Student: A phenylalanine on one strand of the target lies against the binder's first helix. The target is a putative PAS/PAC sensor protein from Methylobacterium, and the design is an 88-residue minibinder.

Target sequence: METGGTATSHVPDELKAESHRGDPFAAAVRATRMPMIITDPAQHDNPIVFVNDAFLKLTGYTRMEVVGRNCRFLQGPDTEAAAVDRLRAAIRREEDIRVDLLNYRKDGSTFQNALYVGPVRDEAGRVVYFFASQLDVSEHYALTAEIERLKAALAEAEAKLAAR

Starting binder: SDDMEKDNKLFAKMLKIFAGSTAKTPEDRKIYEKFVKKLDEYLKKLNLEEQSELLIFLLFEFMVKGVNIKELKKISDEVFEEIIKRNQ

Folding the sequences together gives this model.
């Protein structure tokens, strides 16, 4: 579990996993399955210029539907405004960020996106692209919520038993 | 395919830009130059899918995990050998 400054995110163990330090093939396979996008801030509104198949599978969109658009189209009414503000500020400051955002698939279903965004800089220090990776952490969130629900139900049951 | 070839060119360009931007000292610049030459040699030996695997992994290692240029060169050698083994 990460603790830190003003902007933190959950990064699942798969993304942080210490490979057995000599197994780069397993690491390469994991990276190619990682949803990712590249955006071009030199174009109007920092549009997506690349997505991989894993991103399309995660979101349910086609390549033609996403290339040329700003990533905010994945946000919706239940996306936390504070998280969006942190992401926007980091992009404006040209800083990297890790943040969890609620995103919407094409079919309207949601997923919790453990999002990483970072700038690509040339030798002059100018940002030429942004790179982003996404991970669906919905199952982690659901399991955590279920554990808390069960803890509360157990505590209630124990209290009732003790009062008898 | 033509889309994958274009994507790989973008990935290689991005990786070289990233690596170059972190080469602050003369020693780093030498390591960077050797890395670029070796990367180009690897890419010529790989088919388009293998190129994507190498480039995407190295971008992830560099951008997300923040490995330094010395580590990036070492990792690229290891991944290249593993891709070759897998396809034999």
């Amino acid at each position: 579990m990460e603790t830190g400054g003003t902007a933190t995110s959950h990064v699942p163990d798969e993304l942080k996993a210490e490979s057995h330090r000599g197994d780069p093939f397993a690491a390469a396979v994991r990276a190619t399955r990682m949803p990712m996008i590249i955006t071009d801030p030199a174009q109007h509104d920092n549009p997506i210029v690349f997505v991989n198949d894993a991103f399309l599978k995660l979101t349910g969109y086609t390549r033609m539907e996403v290339v040329g658009r700003n990533c905010r189209f994945l946000q919706g009414p239940d996306t936390e405004a504070a998280a969006v503000d942190r992401l926007r500020a980091a992009i404006r400051r040209e800083e990297d960020i890790r943040v969890d955002l609620l995103n919407y698939r094409k079919d309207g279903s949601t997923f919790q996106n453990a999002l990483y965004v970072g700038p690509v800089r040339d030798e002059a220090g100018r940002v030429v692209y942004f790179f982003a990776s996404q991970l669906d952490v919905s199952e982690h969130y659901a399991l955590t919520a279920e554990i808390e629900r069960l803890k509360a139900a157990l505590a209630e049951a124990e209290a009732k038993l003790a009062a008898r | 395919s033509d889309d994958m070839e274009k994507d790989n060119k973008l990935f290689a360009k991005m990786l070289k830009i990233f690596a170059g931007s972190t080469a602050k000292t003369p020693e780093d610049r030498k390591i960077y130059e050797k890395f670029v030459k070796k990367l180009d040699e690897y890419l010529k030996k790989l088919n388009l899918e293998e190129q994507s695997e190498l480039l995407i992994f190295l971008l992830f290692e560099f951008m997300v995990k923040g490995v330094n240029i010395k580590e990036l060169k070492k990792i690229s050698d290891e991944v290249f050998e593993e891709i070759i083994k897998r396809n034999q």

How do they meet?

Tutor: All structures and outcomes here are computed, with binding judged from predicted interfaces rather than measured. That phenylalanine is target F50, which touches binder D7, L10 and F11. The binder's first helix continues past target I38, Y129 and V120. Its second reaches target E123, its third contacts target A31, M36, Y116 and F131, and its fourth lies by target P24 and F25. Each trial makes a substitution in the baseline, the best design so far.

Student: What does F to T at binder position 57 do?

Tutor: It is predicted to destabilize the complex. F57, in the third helix, rests against target A27, A28 and A31, while the threonine variant cannot be placed reliably. The starting arrangement may depend on the ring covering these small side chains.

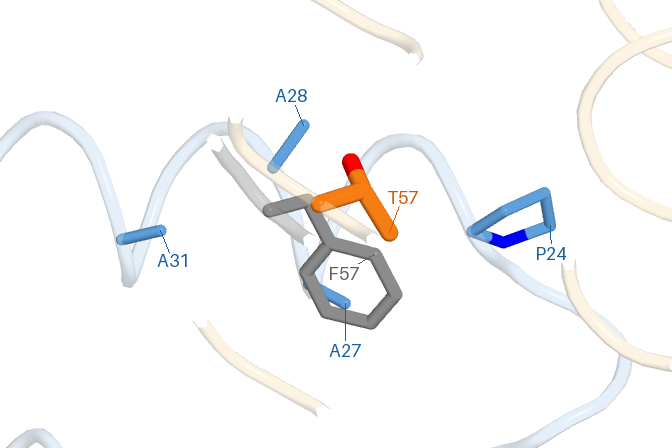
F to T at position 57, with the old side chain gray, the new one orange, and target P24, A27, A28 and A31 blue. These views use one predicted model apiece and draw its polar contacts as dashes; the description keeps to bonds found in a majority of the models.

Student: And K to L at position 13?

Tutor: Computed binding goes down. K13, in the first helix, only grazes target Y129, and the leucine variant has no dependable docking arrangement. So faint a contact does not explain the loss.

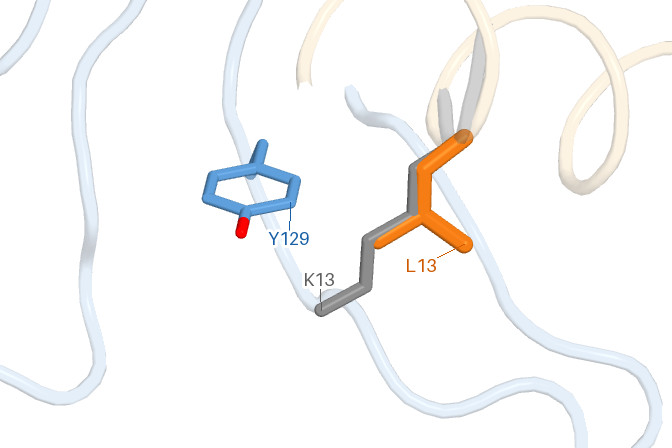
K to L at position 13 beside target Y129, with the variant laid onto the earlier pose.

Student: What about R to G at position 29?

Tutor: The modelled interaction gets weaker. R29 forms a salt bridge from the second helix to target E123, and with glycine the binder's placement is uncertain. Losing the charge pair is a likely cause, and glycine may also loosen the helix.

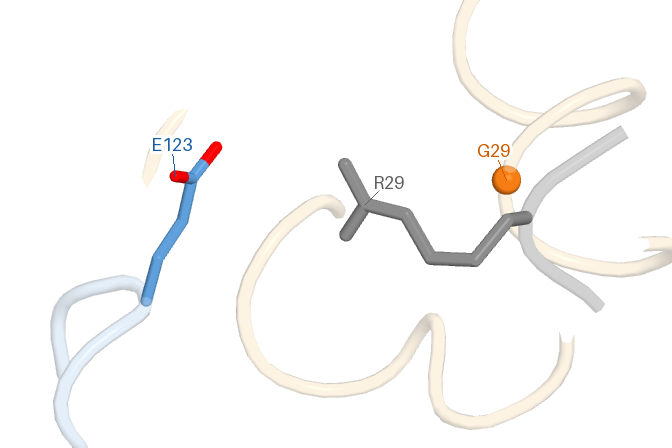
R to G at position 29, near target E123.

Student: How does D to L at position 7 fare?

Tutor: Predicted binding falls. D7 lies against target F50, but the variant finds no convincing fit. Leucine might seem a natural neighbour for an aromatic ring, so that contact alone offers no explanation.

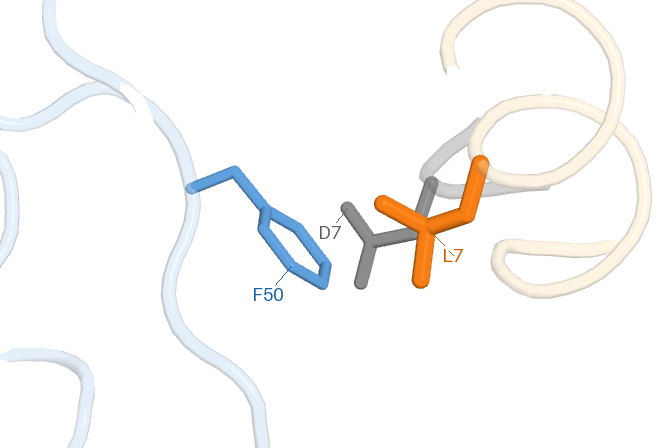
D to L at position 7, beside target F50.

Student: And D to Y at position 7?

Tutor: This too is predicted to destabilize the complex. Tyrosine could in principle stack on target F50, where aspartate rests, yet no reliable arrangement emerges. The position may prefer a small, charged side chain.

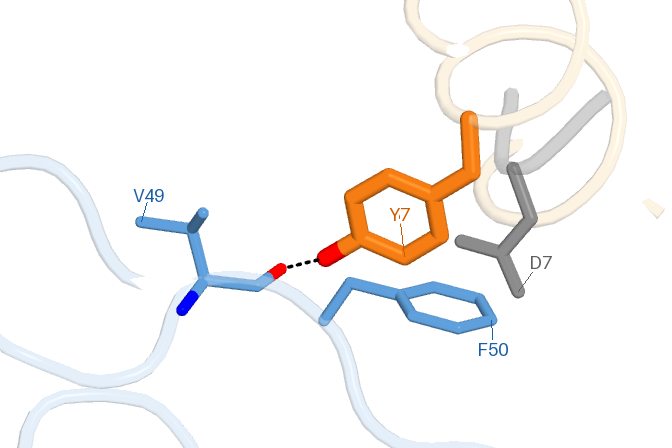
D to Y at position 7, with target V49 and F50.

Student: What happens with M to R at position 63?

Tutor: Computed binding drops sharply. M63, in the third helix, nestles against target V120 and F131 and has a backbone hydrogen bond with target Y116. The arginine variant cannot be positioned with confidence, plausibly because burying a charge among hydrophobic groups is costly. The start remains the baseline.

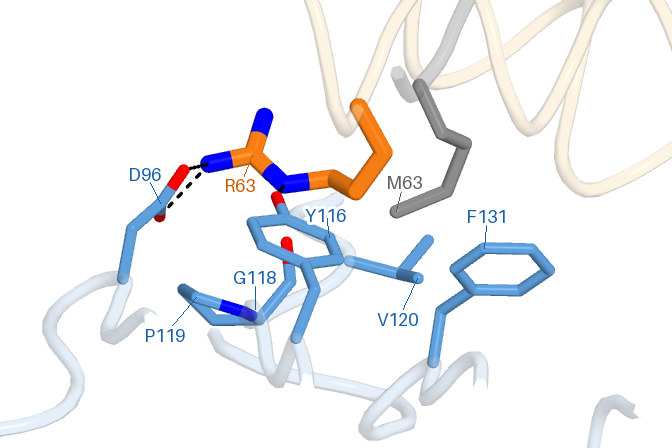
M to R at position 63, with target Y116, V120 and F131.

Student: What about F to L at position 11?

Tutor: The modelled interaction gets much stronger, and this becomes the baseline. F11, in the first helix, touches target I38 and F50, whereas leucine keeps only F50. The binder shifts and its D7 gains a salt bridge to target R63, while binder L10 leaves target I38 and binder I56 leaves target A31. The smaller hydrophobic side chain may let the helix settle better, even at the expense of some contacts.

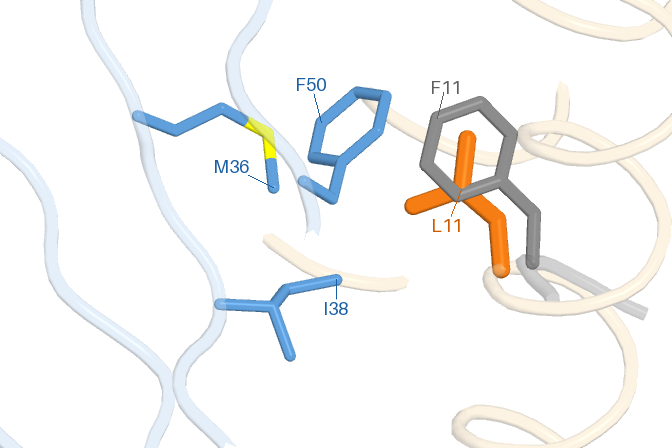
F to L at position 11, with target M36, I38 and F50.

Student: With L11 in place, what does G to H at position 20 do?

Tutor: Computed binding goes down. Glycine in the first helix scarcely reaches target E123, while histidine lies against it and makes a hydrogen bond. However, the binder moves and its V64 loses contact with target Y116, which may cost more than the new bond provides.

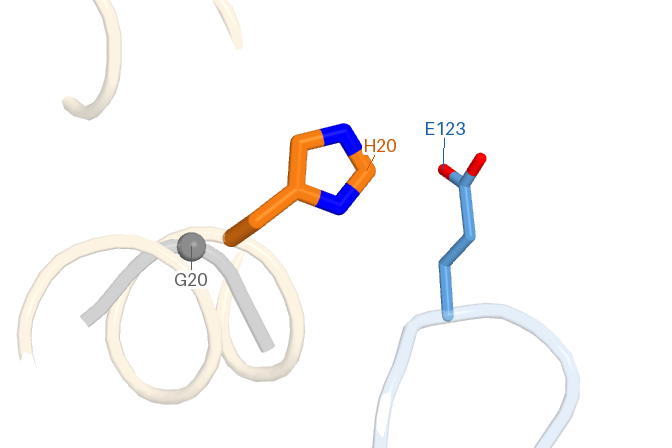
G to H at position 20, beside target E123.

Student: And E to Y at position 61?

Tutor: The complex is predicted to be less stable. E61, in the third helix, brushes target V11, and tyrosine finds no lasting partner. The binder shifts, separating its E53 from target T32, so the harm may be indirect.

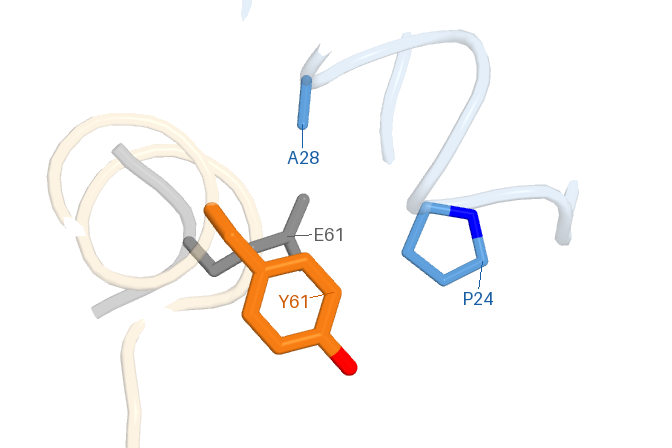
E to Y at position 61 near target P24 and A28, with the old binder laid onto the new pose.

Student: How about G to Y at position 66?

Tutor: The modelled interaction weakens. This loop glycine has no consistent contact with the target, whereas tyrosine hydrogen bonds to target D96 and Y116. Those gains do not explain the result. Perhaps the loop needs a backbone shape that glycine adopts more easily.

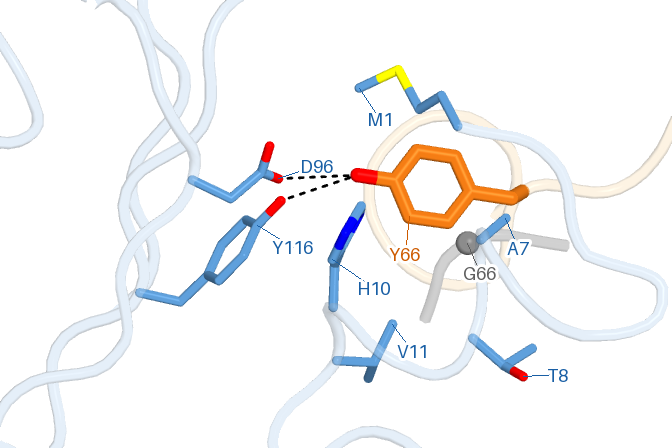
G to Y at position 66, with target residues including D96 and Y116.

Student: What comes of I to Q at position 56?

Tutor: It is predicted to stabilize the complex, so Q56 joins L11 in the baseline. From the third helix, isoleucine touches target T32 and M36. Glutamine gives up T32, keeps M36, reaches target F50 and hydrogen bonds to target N52. It probably suits this mixed surface because its methylene groups can meet hydrophobic neighbours while its amide finds a polar partner.

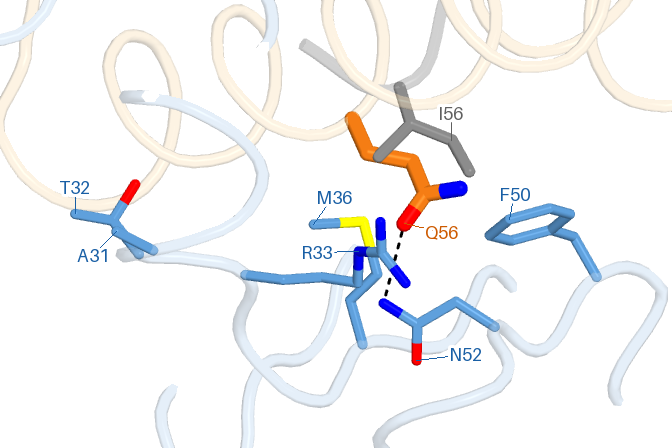
I to Q at position 56, with target T32, M36, F50 and N52.

Student: And L to F at position 54?

Tutor: Computed binding is about the same, and the baseline keeps leucine. Neither side chain at this third-helix position maintains contact with the target, which fits the lack of effect.

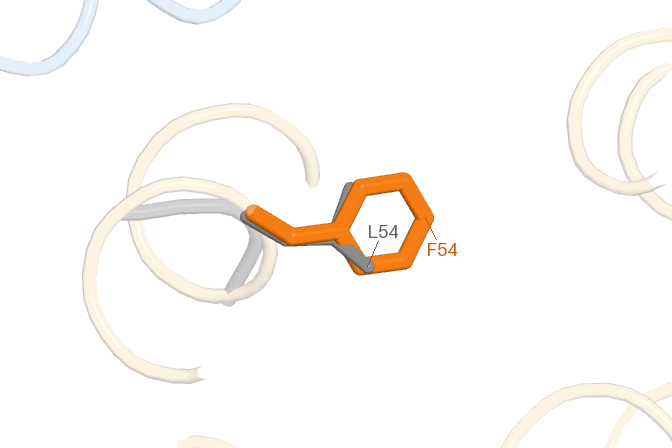
L to F at position 54, with the old binder laid onto the new pose and no target residue close enough to draw.

Student: What does L to W at position 10 do?

Tutor: The modelled interaction gets far weaker. Leucine in the first helix touches target Y129, and tryptophan adds target I38, V49 and F50. The binder shifts, and although its R86 gains a salt bridge to target D23, its D3 loses one to target R63 and its Q56 leaves target F50. The bulky ring seems to win its own contacts by displacing more useful ones.

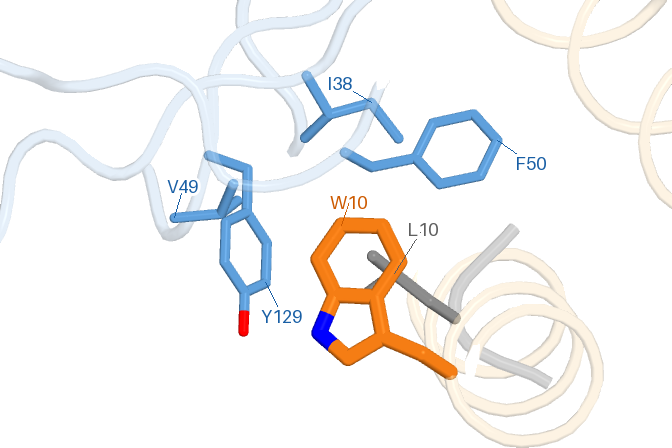
L to W at position 10, with target I38, V49, F50 and Y129.

Student: What if F to T at position 57 is made on the present baseline?

Tutor: Computed binding goes up, and T57 is carried forward. In this baseline F57 touches target L15 instead of the alanines it covers in the start. Threonine only skims target A31, and as the binder moves, its F18 gains target R121 while its I17 loses target V128. With L11 and Q56 present, the ring may be dispensable, and removing it may permit a better fit. The same substitution can thus have opposite effects in different backgrounds.

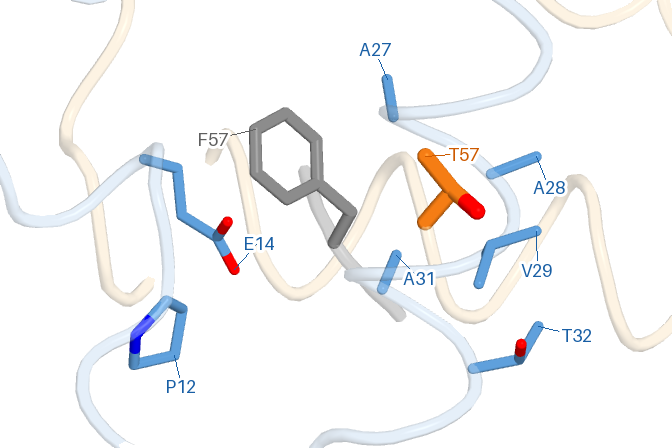
F to T at position 57, with target residues including A27, A28, A31 and T32.

Student: How does D to V at position 7 compare?

Tutor: It is predicted to destabilize the complex greatly. Valine still touches target F50 but cannot keep the salt bridge to target R63. In the shifted arrangement, binder F18 leaves target V120 and R121, and binder S21 loses its hydrogen bond to the R121 backbone, though binder I83 gains target P24. The lost charge pair probably matters, but leucine and tyrosine also do worse in the start, which lacks that bridge, so aspartate may contribute something more.

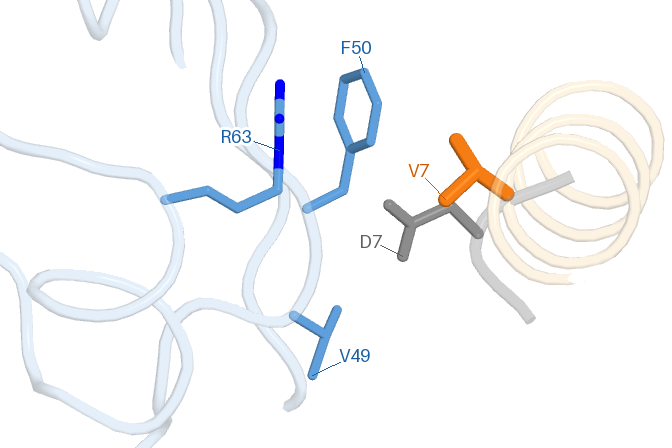
D to V at position 7, with target V49, F50 and R63.

Student: And R to Y at position 29?

Tutor: Computed binding falls steeply. The salt bridge to target E123 gives way to a glancing touch. The binder shifts, its I17 regains target V128, and its F18 and S21 both lose their hold on target R121. Together with the glycine trial, this suggests that the positive charge helps to position the binder.

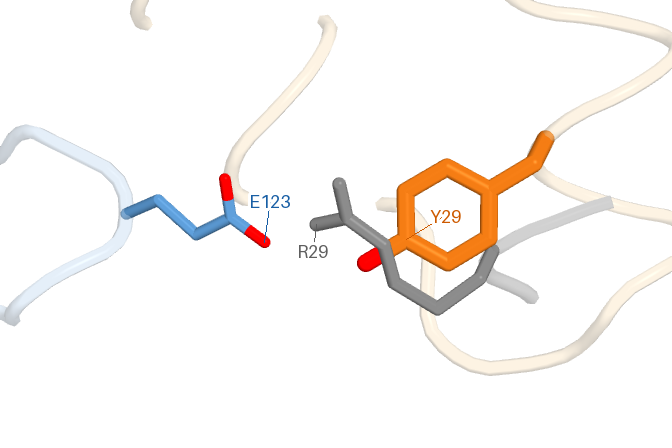
R to Y at position 29, beside target E123.

Student: What about M to V at position 14?

Tutor: The modelled interaction is essentially unchanged, so methionine stays. Both residues reach target I38, V120 and Y129 from the first helix. As the binder shifts, its L10 meets target V49, its K13 hydrogen bonds to target Y129 and its I17 meets target V128, while its F18 leaves target R121. Valine appears to cover the hydrophobic patch adequately, with the other changes perhaps balancing out.

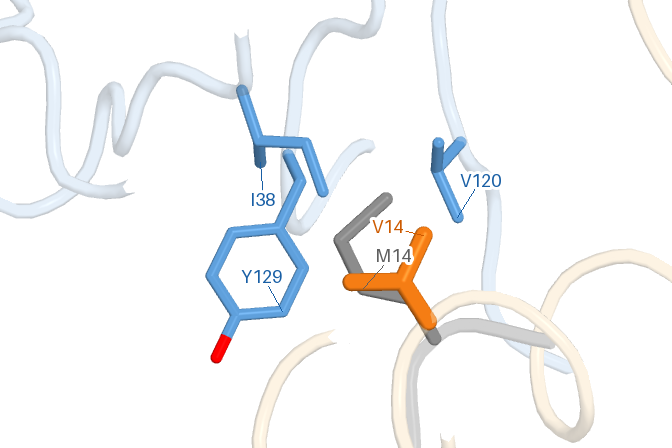
M to V at position 14, with target I38, V120 and Y129.

Student: And D to I at position 3?

Tutor: Computed binding holds roughly level, and the substitution is not kept. Near the binder's amino terminus, isoleucine trades aspartate's salt bridge with target R63 for a nonpolar contact with the same residue, and binder F18 loses target R121. This bridge seems replaceable, possibly because binder D7 also pairs with R63.

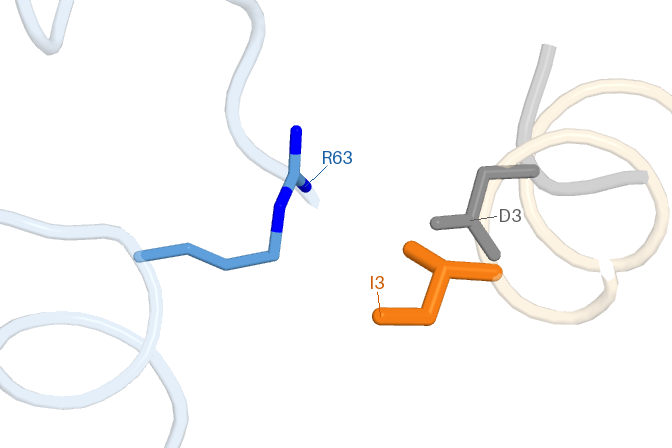
D to I at position 3, beside target R63.

Student: Which design ranks highest overall?

Tutor: The one combining F to L at position 11, I to Q at position 56 and F to T at position 57. Its predicted binding is far stronger than the start's, and its interface is modelled with confidence.

Final binder: SDDMEKDNKLLAKMLKIFAGSTAKTPEDRKIYEKFVKKLDEYLKKLNLEEQSELLQTLLFEFMVKGVNIKELKKISDEVFEEIIKRNQ

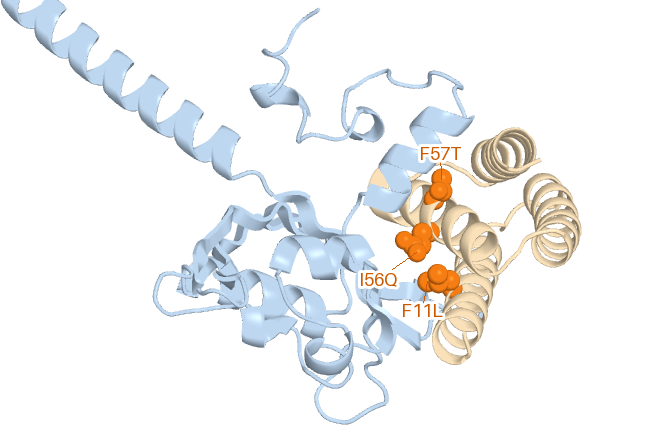
The whole final complex, with the target pale blue, the binder pale orange and the side chains that differ from the start as orange spheres.

Student: So what does this target want from a binder?

Tutor: The predictions favor moderately sized hydrophobic side chains at binder positions 10, 11 and 14, over target Y129, F50 and I38. Leucine suits 10 and 11, and either methionine or valine suits 14. They also favor methionine at 63 against target V120 and F131. Binder F18, F60 and V64 extend the hydrophobic contact, though no trial tests them.

Around that core, the predictions favor matched polar partners: binder D7 with target R63, binder R29 with target E123, and binder Q56 with target N52. Threonine is preferred at 57 once L11 and Q56 are present, while positions 3 and 54 tolerate the substitutions tried.

They argue against tryptophan at 10, arginine at 63, removing the charges at 7, 13, 29 or 61, and putting large rings in place of the glycines at 20 and 66. Added contacts alone do not ensure stronger predicted binding, so each side chain is best judged by how the whole binder sits on the target.